The target is the DUF2591 domain-containing protein.

Target sequence: MSTDRELLELAAKAINGIYDSGTGCISLDGGIDYEQWEPLDDAGDAFRLAAALQFSVDFENGSVWGAGDLDMTRLGKVSVEQPCFRRAIVEAAAEIGRSMP

Starting binder sequence: KVILRFFFASPFSLDKNREEYIKKLIDNSDEIKNDLKQIAKLIKDYGYYGDEIMEMVDHYFDYLYAIAEGDEEAIKIVDDLKKVFYEILNN

Computed backbone of the complex, before any changes:
Amino acid sequence: MSTDRELLELAAKAINGIYDSGTGCISLDGGIDYEQWEPLDDAGDAFRLAAALQFSVDFENGSVWGAGDLDMTRLGKVSVEQPCFRRAIVEAAAEIGRSMP
Amino acid sequence: KVILRFFFASPFSLDKNREEYIKKLIDNSDEIKNDLKQIAKLIKDYGYYGDEIMEMVDHYFDYLYAIAEGDEEAIKIVDDLKKVFYEILNN
């Protein structure tokens, strides 16, 4: 729970959002409007996160790469034991959020 | 490599940059088509992983149609991308 909460807070930060862990909602307008946002559990939310950050998702190798060419840093990897592209995308977004001031 | 790529369009700000995003869709349609062909082949080869990948591709088409909304040329391009994808998947 706390690990996923931390990932979601960082992933939201990466897209300049404010995550409210108590409600599972994100605000993208500075805290005025909130909407349900569950990218670890909802493929649509995960997809929109990846699109917003312009990720490249390599389905064959189970990896998520940052914006730019194929030389960009691998930001996420799909677990062999519990494969989940949604989690790999959230973890990649969290890496970006973690690097932000 | 079998890659799903995004062409510089944020789903959170489509209305503000629609003309730019439609141009990027049109300009990159051949690359997107090639990527989708490879994804379709992967789905055929790996059956059960195909369901998870297929879910992401369905959202990708929704994303492309959202970009194309209101532009007849762009909509036809997305229709063709979807047609090519399913032709490979079903054969």
């Amino acid at each position: 729970m706390s690990t996923d909460r931390e990932l979601l807070e960082l992933a939201a930060k990466a897209i300049n959002g404010i995550y409210d862990s108590g409600t599972g909602c994100i605000s993208l307008d500075g805290g005025i409007d909130y909407e349900q946002w569950e990218p670890l559990d909802d493929a649509g939310d995960a997809f929109r996160l990846a699109a917003a950050l312009q990720f490249s998702v390599d389905f064959e190798n189970g990896s998520v790469w940052g914006a730019g060419d194929l030389d960009m840093t691998r930001l996420g990897k799909v677990s062999v034991e519990q494969p989940c592209f949604r989690r790999a995308i959230v973890e990649a977004a969290a890496e970006i959020g973690r690097s932000m001031p | 490599k079998v890659i799903l790529r995004f062409f510089f369009a944020s789903p959170f700000s489509l209305d503000k940059n629609r003309e730019e995003y439609i141009k990027k869709l049109i300009d990159n349609s051949d690359e997107i088509k090639n990527d989708l062909k490879q994804i379709a082949k992967l789905i055929k080869d790996y059956g059960y992983y195909g369901d998870e990948i297929m879910e992401m591709v369905d959202h990708y088409f929704d994303y492309l149609y959202a970009i194309a909304e209101g532009d007849e040329e762009a909509i036809k391009i997305v229709d063709d991308l979807k047609k090519v994808f399913y032709e490979i998947l079903n054969n």

Every structure and every effect on binding described here is a computed prediction, not a laboratory measurement.

## Variant 1: position 6

We begin with p.Phe6Tyr, in a binder loop where the phenylalanine rests against target Phe47, Ala50 and Ala51. When we assess it, the binder is predicted to perform like the starting design, which remains the current lead. The tyrosine trades those contacts for one with target Phe55. Perhaps the ring shifts to accommodate its new hydroxyl, gaining about as much as it gives up.

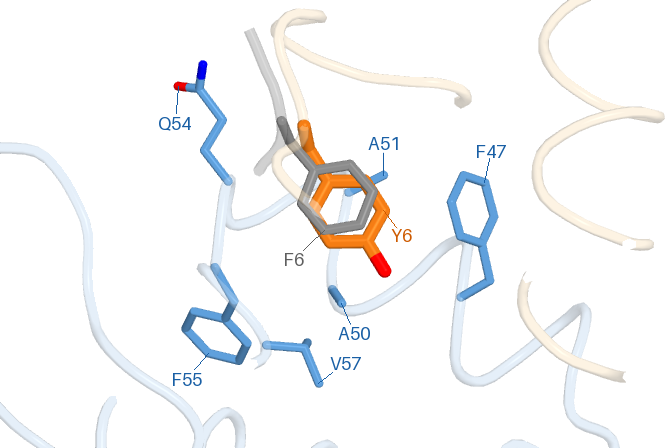
The p.Phe6Tyr site, with the old side chain in gray, the new one in orange, and target residues including Phe47, Ala50, Ala51 and Phe55 in blue. Dashes in these pictures mark polar contacts in a single prediction; only those that persist from model to model count as bonds in the text.

## Variant 2: position 52

Next, p.Glu52Lys reverses a charge in the binder's second helix. The glutamate lies against target Phe85 and hydrogen-bonds to its backbone. This mutant is expected to bind less avidly than the current lead, so the glutamate stays. The variant cannot be placed reliably on the target. A plausible reason is that glutamate can accept a hydrogen bond from a backbone amide, while a lysine side chain cannot.

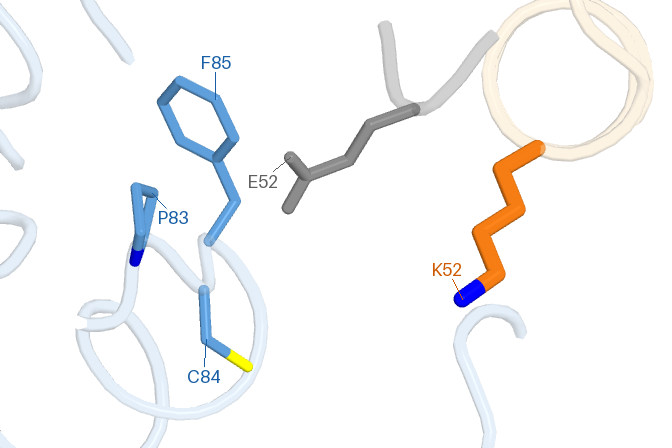
The p.Glu52Lys variant overlaid on the earlier design's pose, beside target Pro83, Cys84 and Phe85.

## Variant 3: position 8

With p.Phe8Leu, we change a binder loop residue that only grazes target Gln54. Given this mutation, the binder is predicted to bind no differently, and we keep the current lead. The leucine grazes the same residue, and the neighbouring binder Phe7 gains a backbone hydrogen bond to it. The ring at position 8 seems to contribute little.

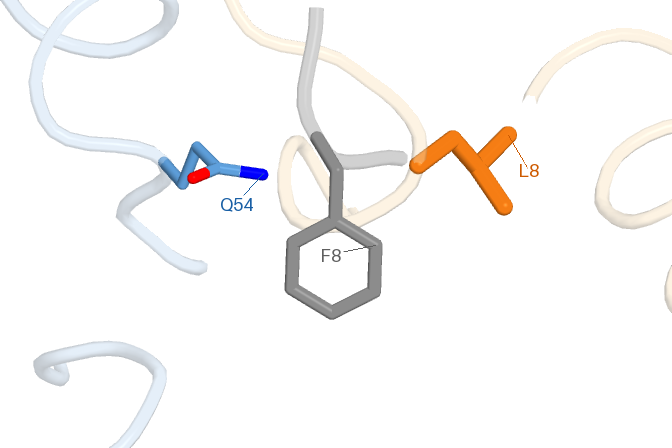
A close view of p.Phe8Leu with target Gln54.

## Variant 4: position 11

Further along that loop, p.Pro11Glu replaces a proline that sits against target Arg48 and Ala51. Of the two designs, the better predicted binder is the current lead, so we retain the proline.

You might expect a glutamate to pair with that arginine, but we have no dependable bound structure to check. Proline restricts the backbone and offers a compact nonpolar surface, and a flexible, charged side chain may forfeit both advantages.

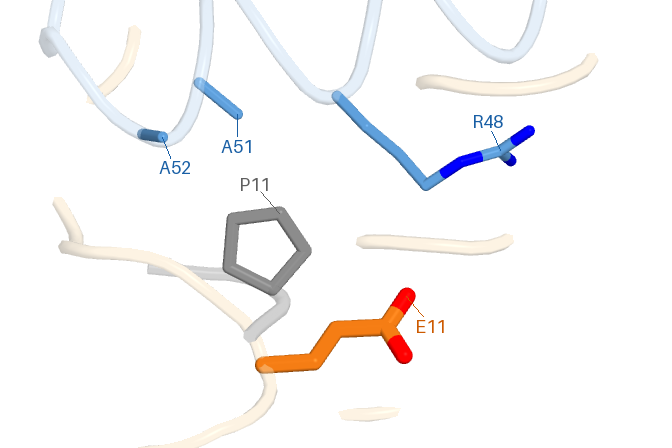
The p.Pro11Glu site next to target Arg48, Ala51 and Ala52.

## Variant 5: position 3

Now we move to the binder's strand for p.Ile3Leu. The isoleucine touches Ser56 and Asp58 on a strand of the target. Predicted binding after this mutation remains comparable, and the current lead stands. Leucine keeps only the contact with target Asp58, which binder Lys1 now reaches too. These small changes may simply cancel.

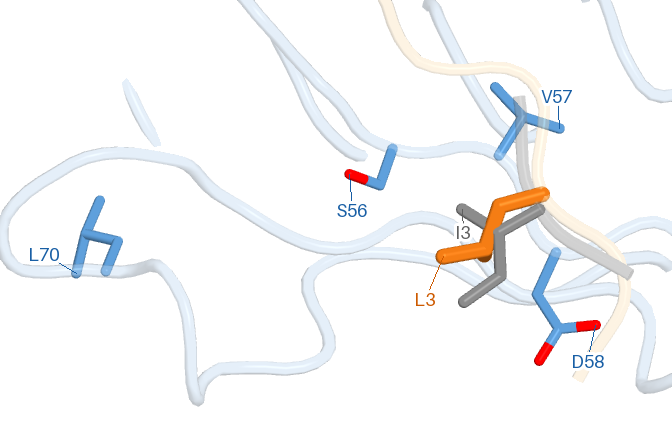
The p.Ile3Leu site with target Ser56, Val57, Asp58 and Leu70.

## Variant 6: positions 3, 6, 39 and 52

Here we have p.Ile3Leu/p.Phe6Tyr/p.Ile39Glu/p.Glu52Arg. Recall that binder Ile3 meets the target's strand, binder Phe6 the patch around target Phe47, and binder Glu52 the target's Phe85. Ile39, in the binder's first helix, leans on target Phe59. On assessment, this binder is predicted to underperform the current lead, and we carry none of the mutations forward.

No trustworthy arrangement of the complex emerges. The first two mutations are neutral alone, so suspicion falls on the charge placed against an aromatic ring at position 39 and on another positive residue at 52. We cannot separate their effects.

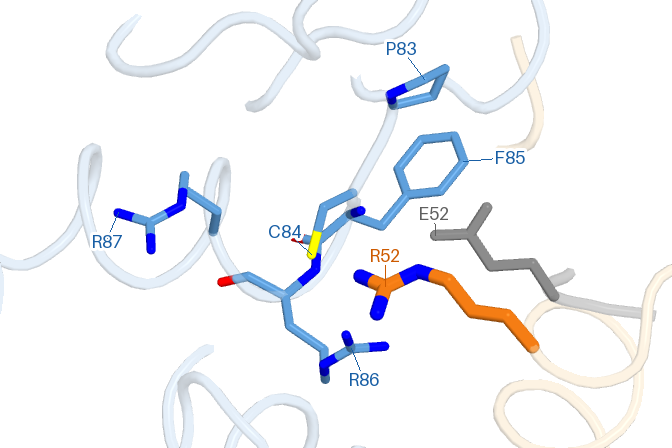
The p.Glu52Arg mutation, overlaid on the earlier design's pose, with target Pro83 through Arg87.

## Variant 7: positions 8, 11, 12 and 42

The combination p.Phe8Leu/p.Pro11Leu/p.Phe12Met/p.Leu42Met keeps each site nonpolar. In the binder's loop, Phe8 brushes target Gln54, Pro11 meets target Arg48 and Ala51, and Phe12 rests on target Leu28 and Ala52. In its first helix, Leu42 touches target Phe59. This mutant is expected to bind much as the current lead does, so it is set aside.

Binder Leu8 still brushes target Gln54, Leu11 has no lasting partner, and Met12 only skims target Ile15. Meanwhile, binder Met42 spans target Phe59 and Glu60. The binder also gains a backbone hydrogen bond from Phe6 to target Phe55, and contacts from Ser10 to target Ala52 and from Tyr49 to target Phe85. Gains plausibly offset losses, and in this company the proline is dispensable.

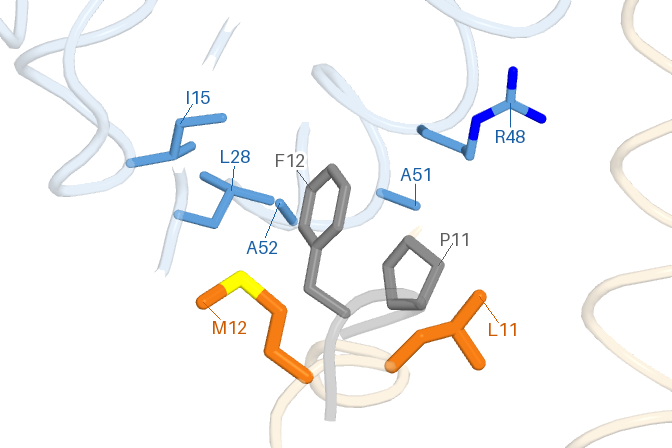
The p.Pro11Leu/p.Phe12Met sites with target Ile15, Leu28, Arg48, Ala51 and Ala52.

## Variant 8: position 56

Back in the binder's second helix, p.Met56Phe changes a methionine lying among target Phe59, Arg86 and Ile89. If the binder is given this mutation, it is predicted to bind better, and the variant becomes the current lead.

The phenylalanine keeps those partners and also reaches target Ala46, Phe47 and Phe85. Notice how aromatic this pocket is. A broad, rigid ring probably fills it more completely than a slender methionine, with less flexibility to lose on binding.

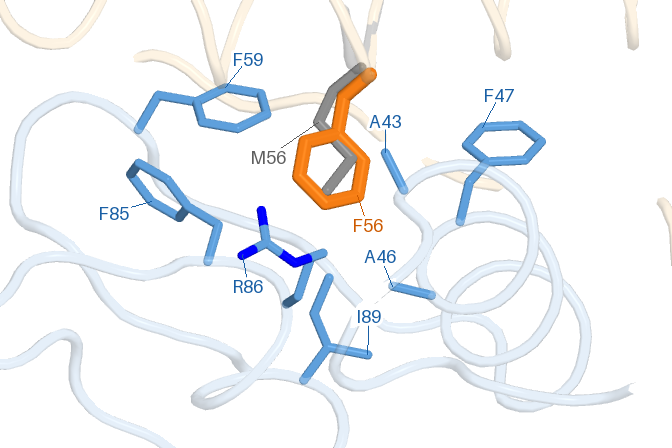
The p.Met56Phe site among target Ala46, Phe47, Phe59, Phe85, Arg86 and Ile89.

## Variant 9: position 42

In the binder's first helix, p.Leu42Tyr replaces the leucine that touches target Phe59. Between the current lead and this variant, the better predicted binder is the variant, so we carry Tyr42 forward along with Phe56.

The tyrosine lies against target Glu60 instead. A long aromatic side chain with a polar tip may suit this border between nonpolar and charged surface. Reaching that glutamate may not be enough in itself, since methionine does so in variant 7 with no overall gain.

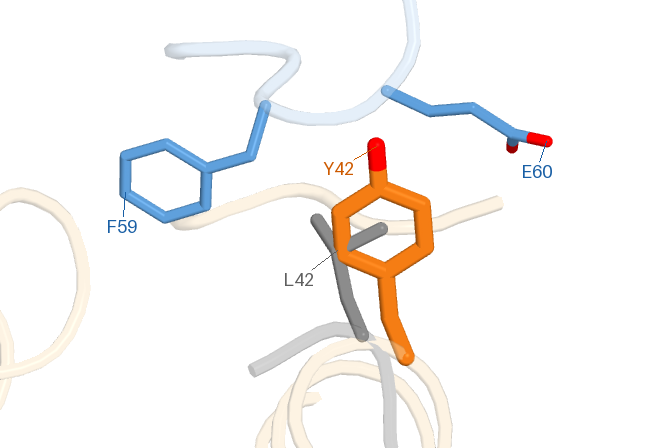
The p.Leu42Tyr site beside target Phe59 and Glu60.

## Variant 10: position 59

The mutation p.His59Phe concerns the binder's own position 59, in its second helix. The histidine contacts target Ala43, Gly44 and Phe47, and hydrogen-bonds to that glycine's backbone. Modelled binding after the change stays comparable, leaving the current lead in place.

The new ring keeps the same neighbours without the hydrogen bond, and binder Phe56 loses touch with target Arg86. Extra nonpolar surface may roughly compensate.

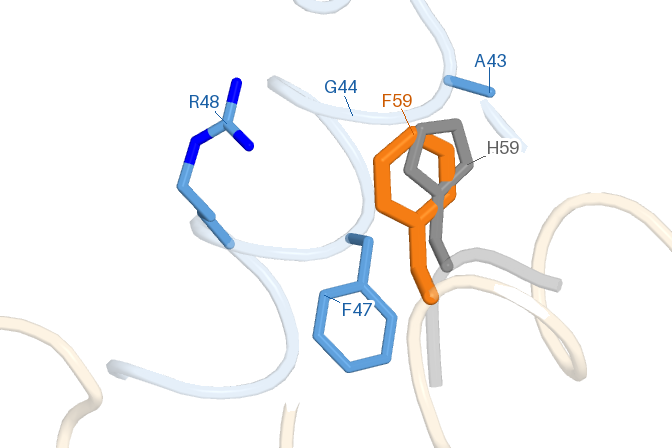
The p.His59Phe site with target Ala43, Gly44, Phe47 and Arg48.

## Variant 11: positions 1, 9, 42 and 49

Consider p.Lys1Ala/p.Ala9Val/p.Tyr42Arg/p.Tyr49Asn. In the binder's loops, Lys1 has no stable partner, Ala9 skims target Ala51, and Tyr49 lies on target Pro83 and Phe85. Binder Tyr42 rests on target Glu60. Assessed together, these mutations give a binder predicted to fall far below the current lead, and we drop them.

Binder Ala1 makes glancing contact with target Asp58 and Glu60, as Val9 does with target Ala51, Ala52 and Gln54. Binder Arg42 stays against target Glu60 and adds a salt bridge, while Asn49 retains only target Phe85. Losing the two aromatic rings may be the cost, though neither loss is tested alone. The salt bridge does not rescue the combination.

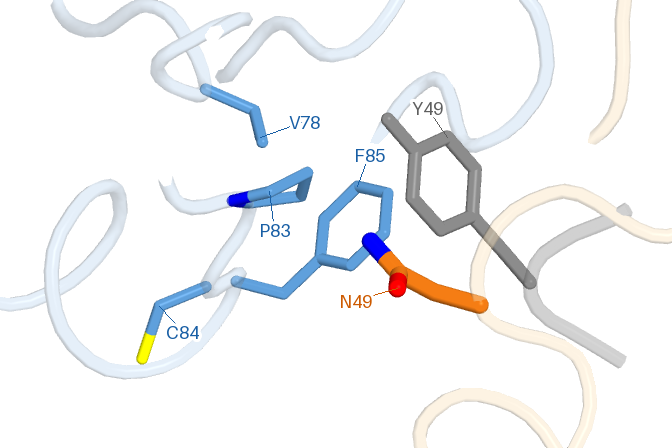
The p.Tyr49Asn site with target Val78, Pro83, Cys84 and Phe85.

## Variant 12: positions 2, 6, 39 and 55

Next comes p.Val2Thr/p.Phe6Ala/p.Ile39Gln/p.Glu55Asp. Binder Val2, just before the strand, pairs its backbone with target Phe59 and touches target Glu60. Binder Phe6 covers target Phe47, Ala50, Ala51 and Gln54. From the binder's helices, Ile39 meets target Phe59 and Glu55 meets target Ala43. This mutant is expected to bind far less avidly than the current lead, which we keep.

Its position on the target is uncertain, so we can only reason from chemistry. Each mutation shortens a side chain or makes it more polar, and together they probably strip away too much nonpolar contact.

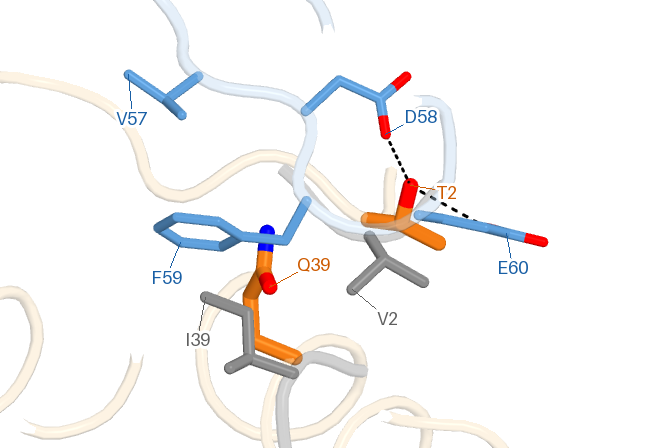
The p.Val2Thr/p.Ile39Gln sites with target Val57, Asp58, Phe59 and Glu60.

## Variant 13: position 60

With p.Tyr60Glu, we alter a residue in the binder's second helix that sits against target Phe47. If the binder receives this mutation, it is predicted to bind far worse, so the tyrosine stays. There is no reliable complex to inspect. The likely trouble is that an aromatic partner for target Phe47 gives way to a carboxylate, which is costly to remove from water.

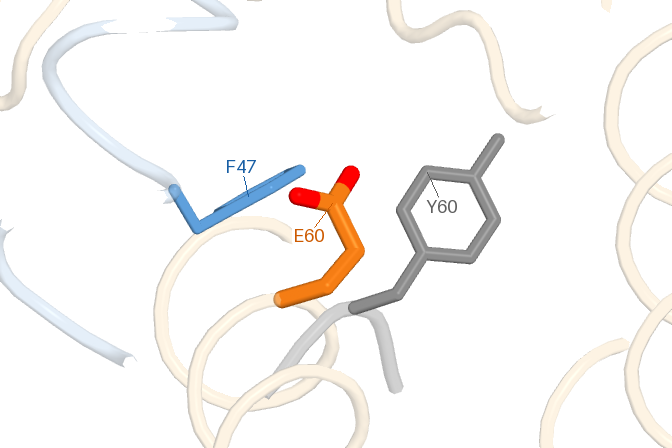
A close view of p.Tyr60Glu with target Phe47.

## Variant 14: position 1

At the binder's amino terminus, p.Lys1Arg replaces a lysine that makes no persistent contact with the target. Of the current lead and this variant, neither is predicted to be the better binder, and the lead is unchanged. Arginine finds no steady partner either, which probably explains why the swap matters so little.

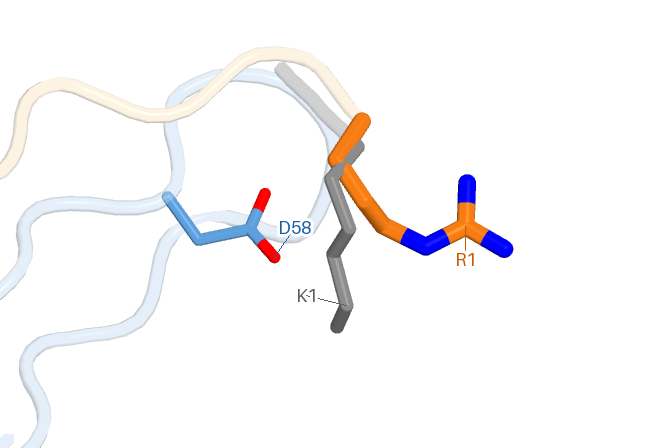
The p.Lys1Arg site with target Asp58.

## Variant 15: positions 1, 6, 21 and 59

Now take p.Lys1Arg/p.Phe6Leu/p.Tyr21Asn/p.His59Phe. The binder's Lys1 and its first-helix Tyr21 have no consistent target contact. Binder Phe6 covers target Phe47, Ala50, Ala51 and Gln54, while binder His59 meets target Ala43, Gly44 and Phe47 and hydrogen-bonds to the glycine. Predicted binding after these mutations improves greatly, and all four enter the current lead.

Binder Leu6 keeps the old ring's partners and adds a backbone-to-backbone hydrogen bond with target Phe55. Binder Phe59 keeps the histidine's neighbours without its hydrogen bond, Arg1 just brushes target Glu60, and Asn21 still has no target partner.

The mutations at positions 1 and 59 are neutral alone, so it is tempting to think the smaller leucine helps by letting the backbones settle together. But that same backbone bond appears in variant 7 without a net gain, and position 21 could act indirectly. The credit belongs to the combination.

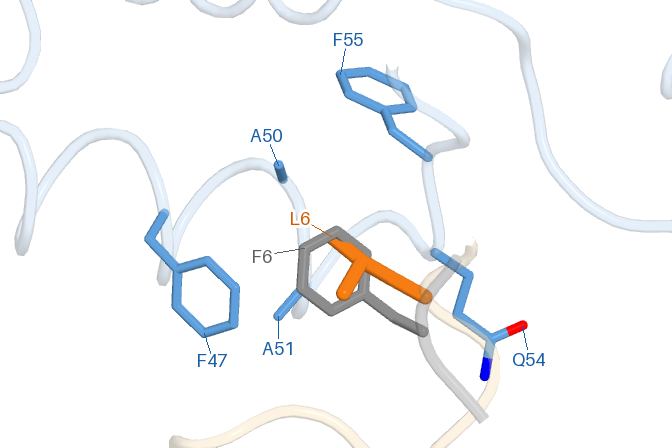
The p.Phe6Leu site with target Phe47, Ala50, Ala51, Gln54 and Phe55.

## Variant 16: position 4

In the binder's strand, p.Leu4Ile changes a leucine that shares a backbone hydrogen bond with target Val57 and rests against target Phe59. Once assessed, the binder is predicted to underperform the current lead, so we keep the leucine.

Isoleucine preserves both interactions, and binder Val2 even gains packing against target Phe59. The contacts do not explain this result, though branching closer to the backbone might fit less comfortably.

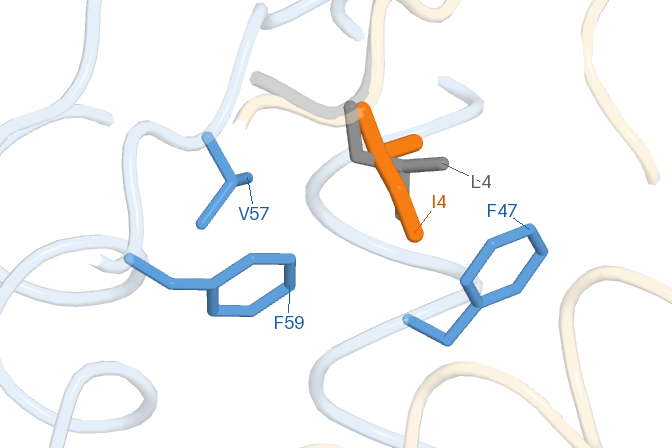
The p.Leu4Ile site with target Phe47, Val57 and Phe59.

## What this target wants

The best design overall is variant 15, which is predicted to bind far better than the starting design and has a confidently modelled interface. It carries p.Lys1Arg/p.Phe6Leu/p.Tyr21Asn/p.Leu42Tyr/p.Met56Phe/p.His59Phe.

Final binder sequence: RVILRLFFASPFSLDKNREENIKKLIDNSDEIKNDLKQIAKYIKDYGYYGDEIMEFVDFYFDYLYAIAEGDEEAIKIVDDLKKVFYEILNN

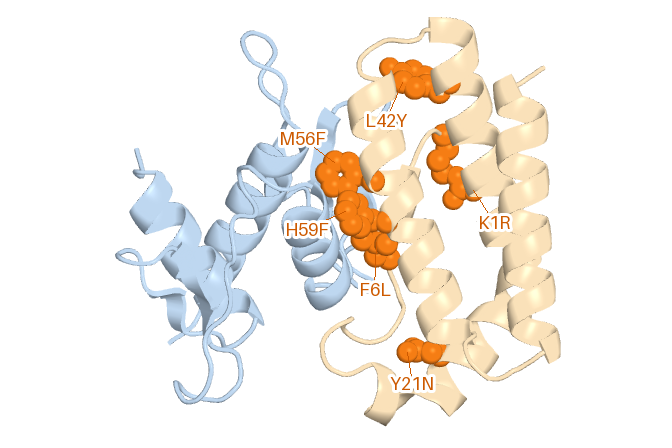
The whole final complex, with the target in pale blue, the binder in pale orange, and side chains that differ from the start as orange spheres.

So what should we take away? The predictions favor nonpolar cover for the target's Phe47, Phe59 and Phe85. The clearest single gains come from phenylalanine at binder position 56, which reaches all three, and tyrosine at 42, beside target Glu60. Binder Phe59, Tyr60 and Tyr63 surround target Phe47, while binder Leu4, Ile39 and Ile53 cover target Phe59.

Around that core, the favored design pairs the backbone of binder positions 2, 4 and 6 with target Phe59, Val57 and Phe55. Leucine is preferred to isoleucine at 4, and leucine at 6 is part of the best combination. Glutamate is favored at binder position 52, where it hydrogen-bonds to the backbone of target Phe85 and, in the final design, forms a salt bridge with target Arg86.

Binder positions 1, 3 and 8 tolerate the conservative swaps tried. The predictions argue against a positive charge at 52 and against glutamate at 11 or especially 60. They also disfavor combinations that replace several nonpolar or aromatic contact residues with smaller or more polar ones.